Biochemist: The target is an Immunity protein 40 domain-containing protein from Gammaproteobacteria, possibly a single domain of it: MTEADLISLFNDKGVFCGSEFIVNRAYCGDFLQASKSAGFAVIGIEGFYLLKDGSLKPNLDEIADFSDIEDVNNFGEYIEACFKAANRFVVNMNSNGESDGYCFTLTDLES

The starting binder is a nanobody: QVQLQESGGGLVQAGGSLRLSCAASGRISVIALMGWFRQAPGKEREFVAAVSRRLPRTYYADSVKGRFTISRDNAKNTVFLQMNSLKPEDTAVYYCAGYDDSDYLYFKDRWVYWGKGTQVTVSS

Numbering sequentially along each chain, how does it sit?

Structural biologist: Every structure and binding outcome here is a computational prediction, not a measurement. The binder's CDR2 lies against the target's strands, with Arg54 and Arg57 pairing with acidic side chains. CDR3 hydrogen-bonds to the target's backbone and reaches the helix carrying Phe89 and Asn92.

Biochemist: How does Y106I, in CDR3, alter recognition of the target?

Structural biologist: Predicted recognition improves, so it carries forward. The tyrosine only grazes the target's Asn92, and isoleucine only grazes its Asp61, so the contacts don't explain the gain.

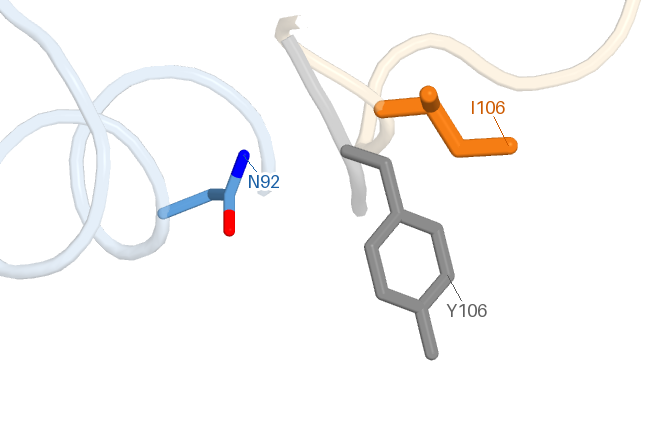
Y106I near the target's Asn92, with the old side chain gray, the new one orange and target residues blue. Here and below, any dashes link polar atoms that lie close in one sampled model; the description keeps to bonds found in a majority of the models.

Biochemist: Does adding R57Y, in CDR2, make a weaker binder?

Structural biologist: No, a stronger one in the prediction, and it is kept. Arginine's salt bridges to the target's Glu20 and Glu46 go, but tyrosine packs against Glu46, Ile63 and Thr105 and still hydrogen-bonds to that threonine. A broad ring probably suits this partly nonpolar surface better than a flexible charge.

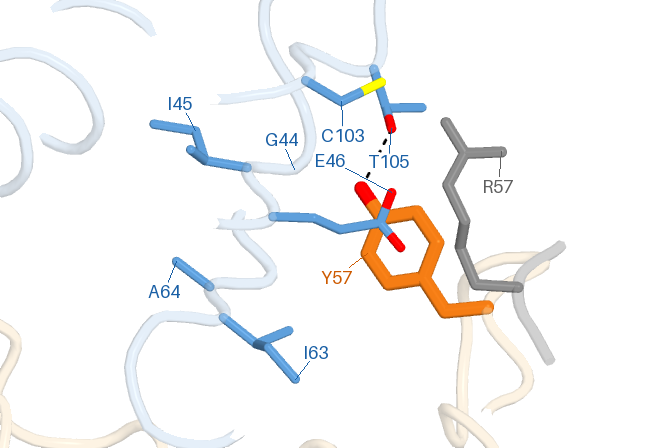
R57Y with the target's Glu46, Ile63 and Thr105.

Biochemist: Is L55I, also in CDR2, stronger or weaker than the best design so far?

Structural biologist: Much weaker, by prediction. Leucine rests on the target's Ile43 and Asp65; with isoleucine, no reliable complex emerges. They are equal in size, so branching nearer the backbone may spoil the fit.

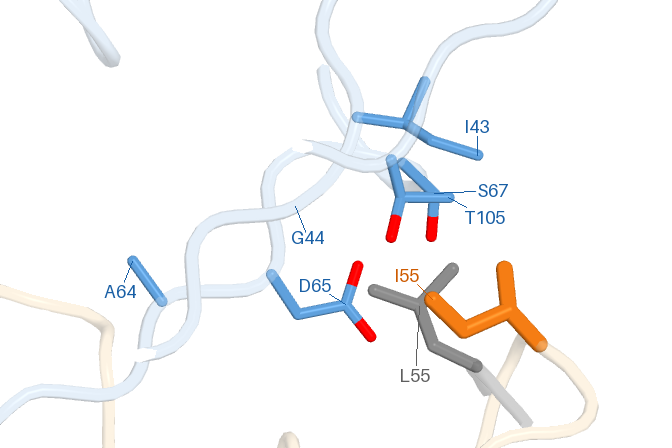
L55I with the target's Ile43 and Asp65.

Biochemist: What's the likely effect of L105R in CDR3?

Structural biologist: Likely no real change, so leucine stays. It lies against the target's Asn92, whereas arginine just brushes Asn92 and Asn96. That packing seems to contribute little.

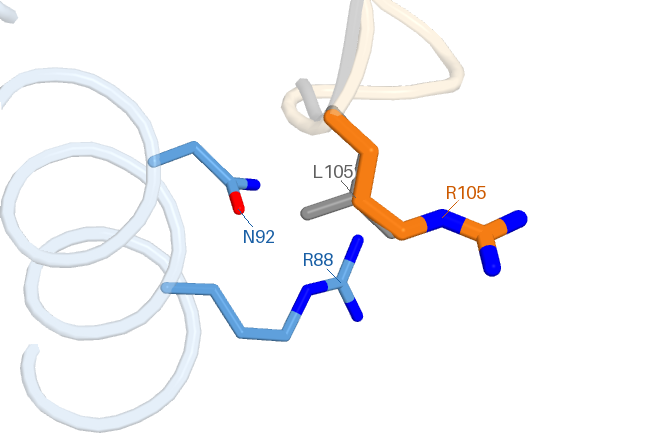
L105R with the target's Arg88 and Asn92.

Biochemist: How does L55F, together with D109V in CDR3, alter recognition?

Structural biologist: Predicted recognition worsens sharply, and the binder finds no dependable placement. A ring may fit poorly where leucine meets the target's Ile43 and Asp65. Asp109 hardly reaches the target's Asp61, but the replacements can't be separated.

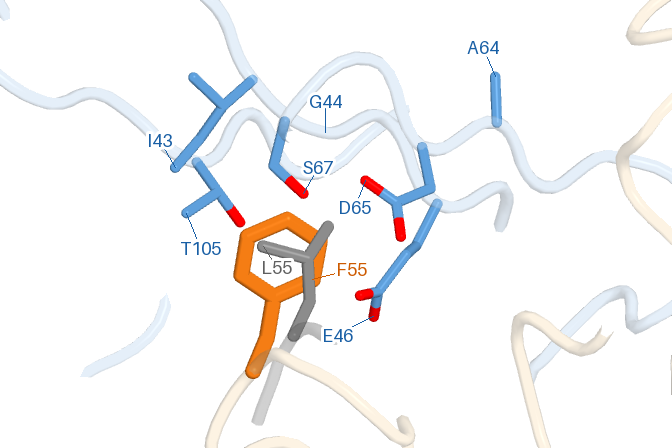
L55F with the target's Ile43 and Asp65.

Biochemist: Would Y59M, in CDR2, weaken binding?

Structural biologist: Yes, it is predicted to be far weaker. Methionine keeps the packing on the target's Pro58, Leu60 and Ile63 but loses tyrosine's hydrogen bond to Glu46. The binder's Arg54, Tyr57 and Asp101 also lose contacts, suggesting that this tyrosine steadies the wider interface.

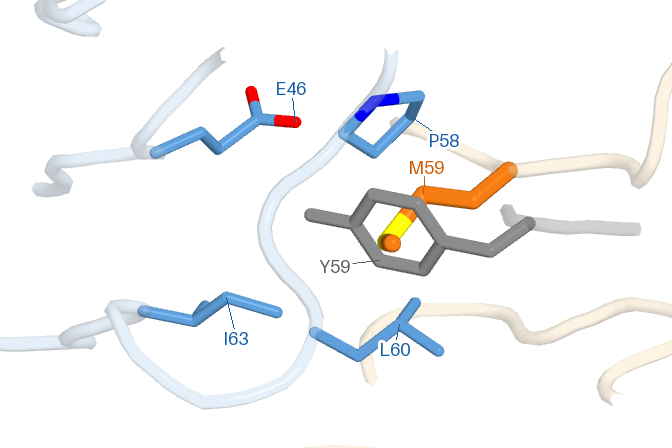
Y59M with the target's Glu46, Pro58, Leu60 and Ile63.

Biochemist: Which describes the mutant with L33R in CDR1 and D101L in CDR3, stronger or weaker?

Structural biologist: Far weaker as modelled, with no credible arrangement. Leu33 touches the target's Ile63, an awkward neighbour for a charge, and Asp101 hydrogen-bonds to the backbone of its Asp65, which a leucine side chain cannot do. Either replacement could be responsible.

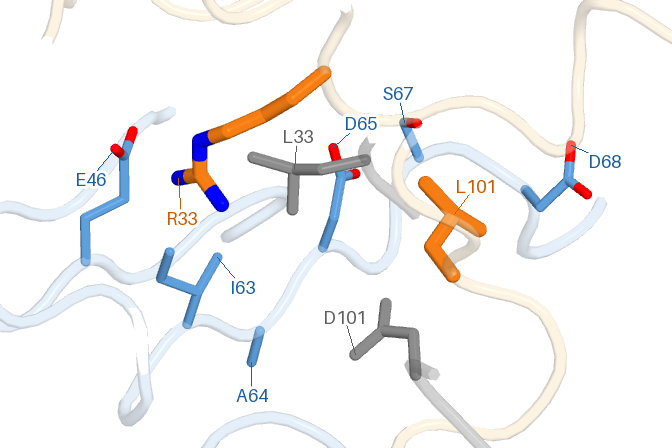
L33R and D101L with the target's Ile63 and Asp65.

Biochemist: What would you expect from R54H with L55H, both in CDR2?

Structural biologist: Likely a large loss in binding; the complex becomes too uncertain to read. Arg54 forms salt bridges with the target's Asp65 and Asp68, which a shorter, mostly neutral histidine would struggle to match. Leu55 loses its nonpolar side chain too, so the blame can't be assigned.

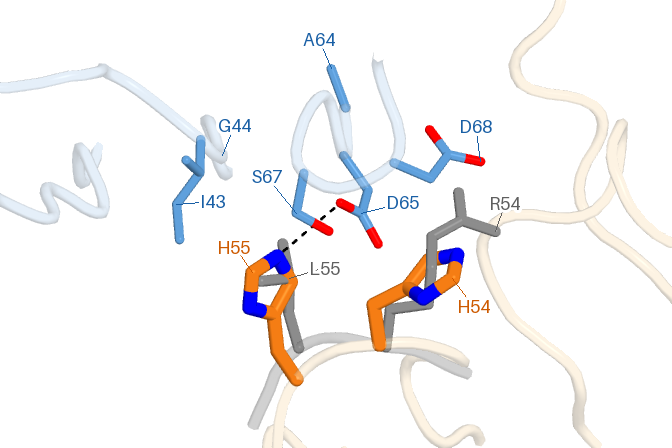
R54H and L55H with the target's Ile43, Asp65 and Asp68.

Biochemist: What does Y104E, in CDR3, do to recognition?

Structural biologist: Predicted recognition is essentially unchanged, and tyrosine stays. It packs against the target's Ala64, Phe66 and Phe89 and makes hydrogen bonds, while glutamate holds no lasting contact. The contacts don't explain why that costs so little.

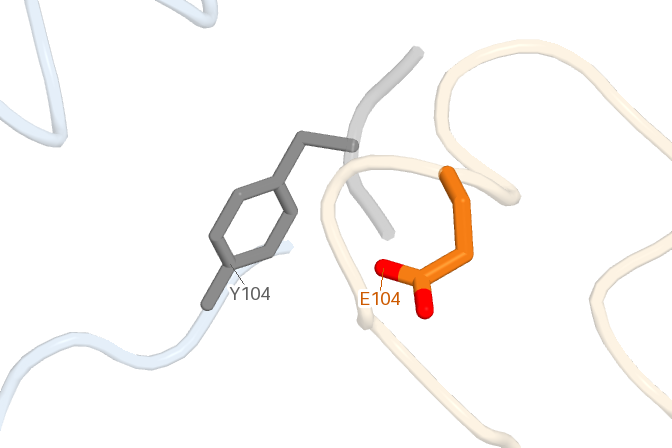
Y104E, with the old binder laid onto the new pose and no target residue close enough to draw.

Biochemist: Does F107W, further along CDR3, make a weaker binder?

Structural biologist: Not weaker, just equivalent in the prediction, so it isn't adopted. Phenylalanine nestles against the target's Glu62, Phe89, Asn92, Met93 and Gly97; tryptophan merely skims Asp61. The helix contacts may matter less than they appear to.

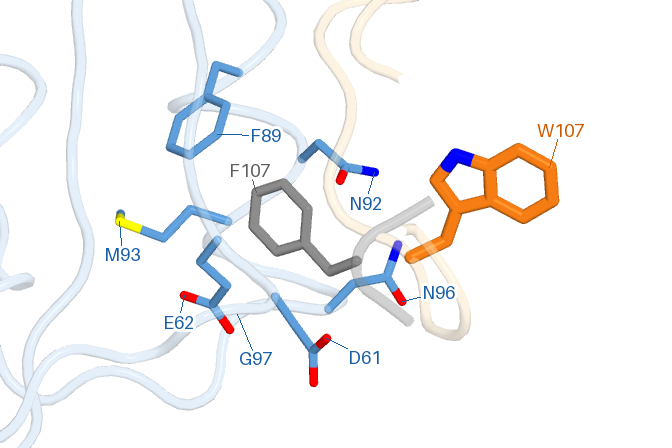
F107W with the target's Asp61, Glu62, Phe89, Asn92 and Met93.

Biochemist: Is the CDR2 mutant Y57S stronger or weaker?

Structural biologist: Predicted to be much weaker, with no trustworthy binding mode. Serine keeps a hydroxyl but is presumably too short to span the target's Glu46, Ile63 and Thr105 as the ring does.

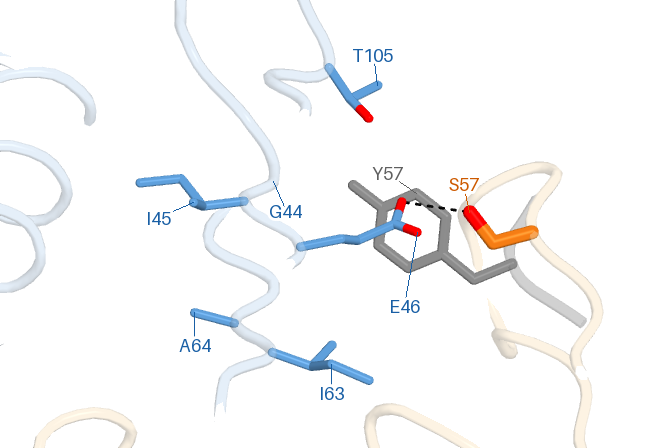
Y57S with the target's Glu46, Ile63 and Thr105.

Biochemist: What's the likely effect of V30S plus A32L in CDR1?

Structural biologist: Likely a gain in binding, and both carry forward. Position 30 makes no stable contact either way. Ala32 scarcely reaches the target's Asp65, while leucine covers Ile63, Ala64 and Asp65. The binder's Leu33 leaves Ile63, but its Tyr99 and Arg110 gain hydrogen bonds to the target's backbone. Leucine filling a gap is plausible, though neither replacement appears alone.

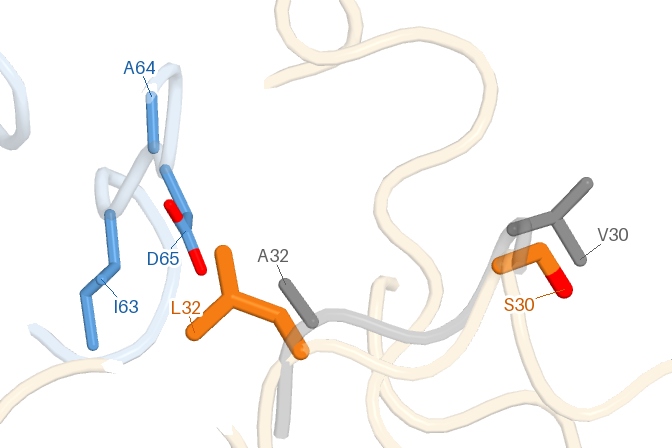
V30S and A32L with the target's Ile63, Ala64 and Asp65.

Biochemist: On that background, how does Y57A alter recognition?

Structural biologist: Modelled recognition worsens greatly. Alanine keeps none of tyrosine's hold on the target's Glu46, Ile63 and Thr105, and the binder's Asp101 ends up near the like-charged Asp68 of the target. As with serine, a small side chain seems unable to fill the site.

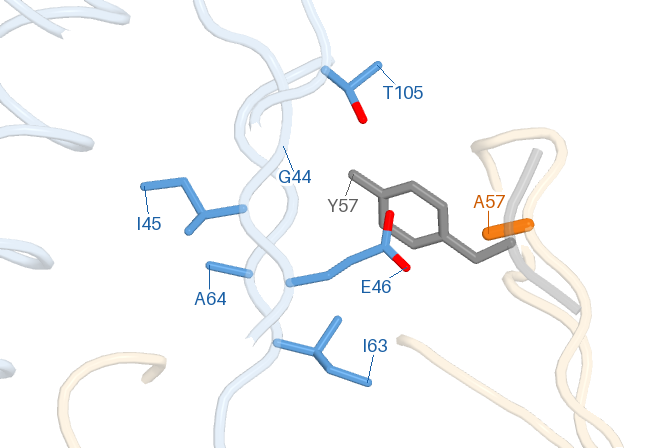
Y57A with the target's Glu46, Ile63 and Thr105.

Biochemist: Do Y99F and L105I, both in CDR3, weaken the binder?

Structural biologist: Yes, the prediction is weaker. Phe99 still packs on the target's Leu60 but lacks the hydroxyl, and the hydrogen bonds to the backbone of Leu60, Asp61 and Ile63 vanish. Ile105 gives up leucine's packing on the target's Arg88 and Asn92. Since L105R is tolerated, I suspect the hydroxyl, but this pair doesn't isolate it.

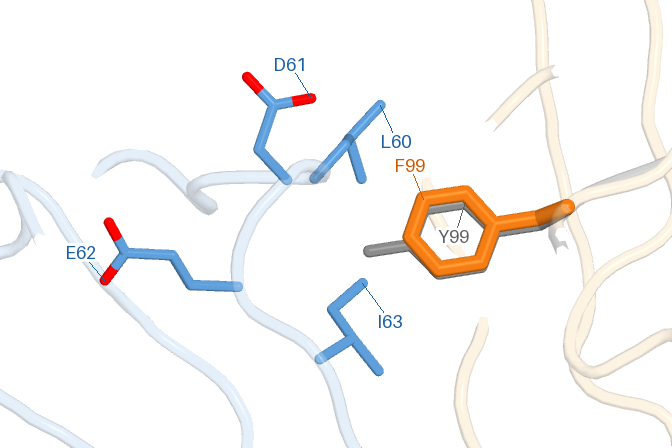
Y99F with the target's Leu60, Asp61 and Ile63.

Biochemist: Is Y57R stronger or weaker than the best design so far?

Structural biologist: Far weaker, as computed. Arginine regains its salt bridges with the target's Glu20 and Glu46 but loses tyrosine's contacts with Ile63 and Thr105. Charge pairing apparently can't substitute for the ring's fit.

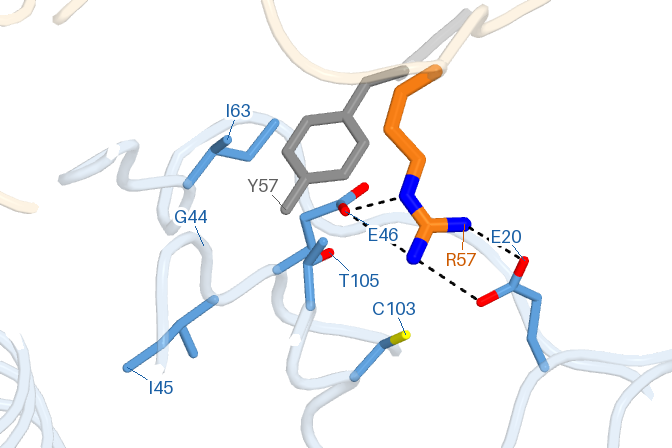
Y57R with the target's Glu20, Glu46, Ile63 and Thr105.

Biochemist: What should R54K in CDR2 with Y104W in CDR3 do?

Structural biologist: Likely a loss in binding. Lysine keeps the salt bridges to the target's Asp65 and Asp68 but drops the hydrogen bond to Ser67. Tryptophan loses contact with the target's Phe89 and a hydrogen bond to the Ala85 backbone. The tolerance of Y104E hints that lysine is the cause, without proving it.

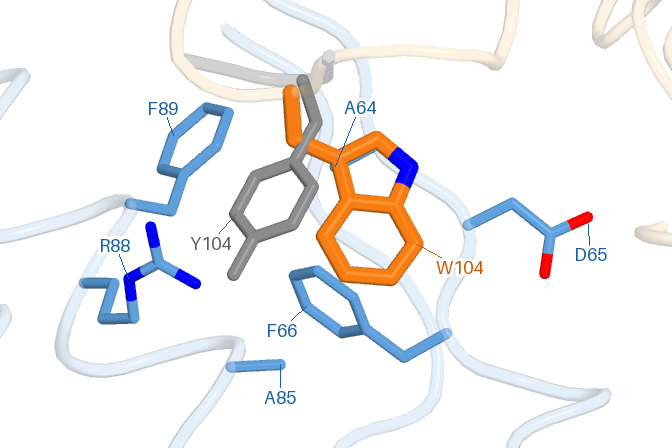
Y104W with the target's Ala64, Phe66, Ala85 and Phe89.

Biochemist: Which design comes out best overall?

Structural biologist: The one carrying V30S, A32L, R57Y and Y106I, predicted to bind far better than the start, with a confidently modelled interface: QVQLQESGGGLVQAGGSLRLSCAASGRISSILLMGWFRQAPGKEREFVAAVSRRLPYTYYADSVKGRFTISRDNAKNTVFLQMNSLKPEDTAVYYCAGYDDSDYLIFKDRWVYWGKGTQVTVSS

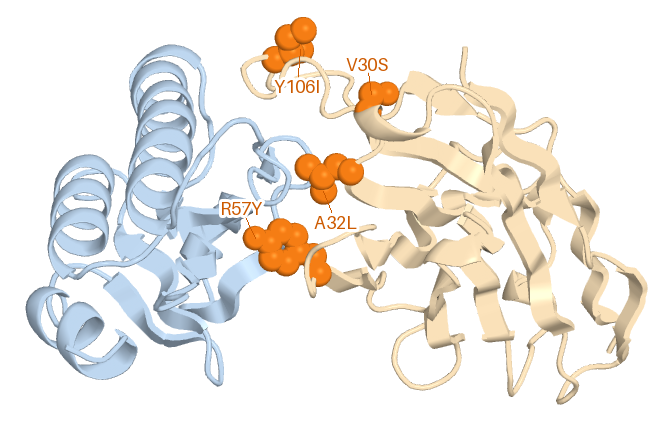
The final complex, with the target pale blue, the binder pale orange and side chains that differ from the start as orange spheres.

Biochemist: So what does this target want from a binder?

Structural biologist: The predictions favor a close fit over its Ile43, Glu46 and the stretch from Pro58 to Asp68. The clearest binder requirements are in CDR2: leucine at 55, and tyrosines at 57 and 59 that combine packing with hydrogen bonds. Paired replacements suggest, less firmly, leucine at 32, arginine at 54 facing the aspartates, and tyrosine at 99 bonding to the target's backbone. Binder positions 104, 105 and 107, facing the helix, each tolerate a substantial change. The predictions argue against isoleucine at 55, small or positively charged side chains at 57, and methionine at 59.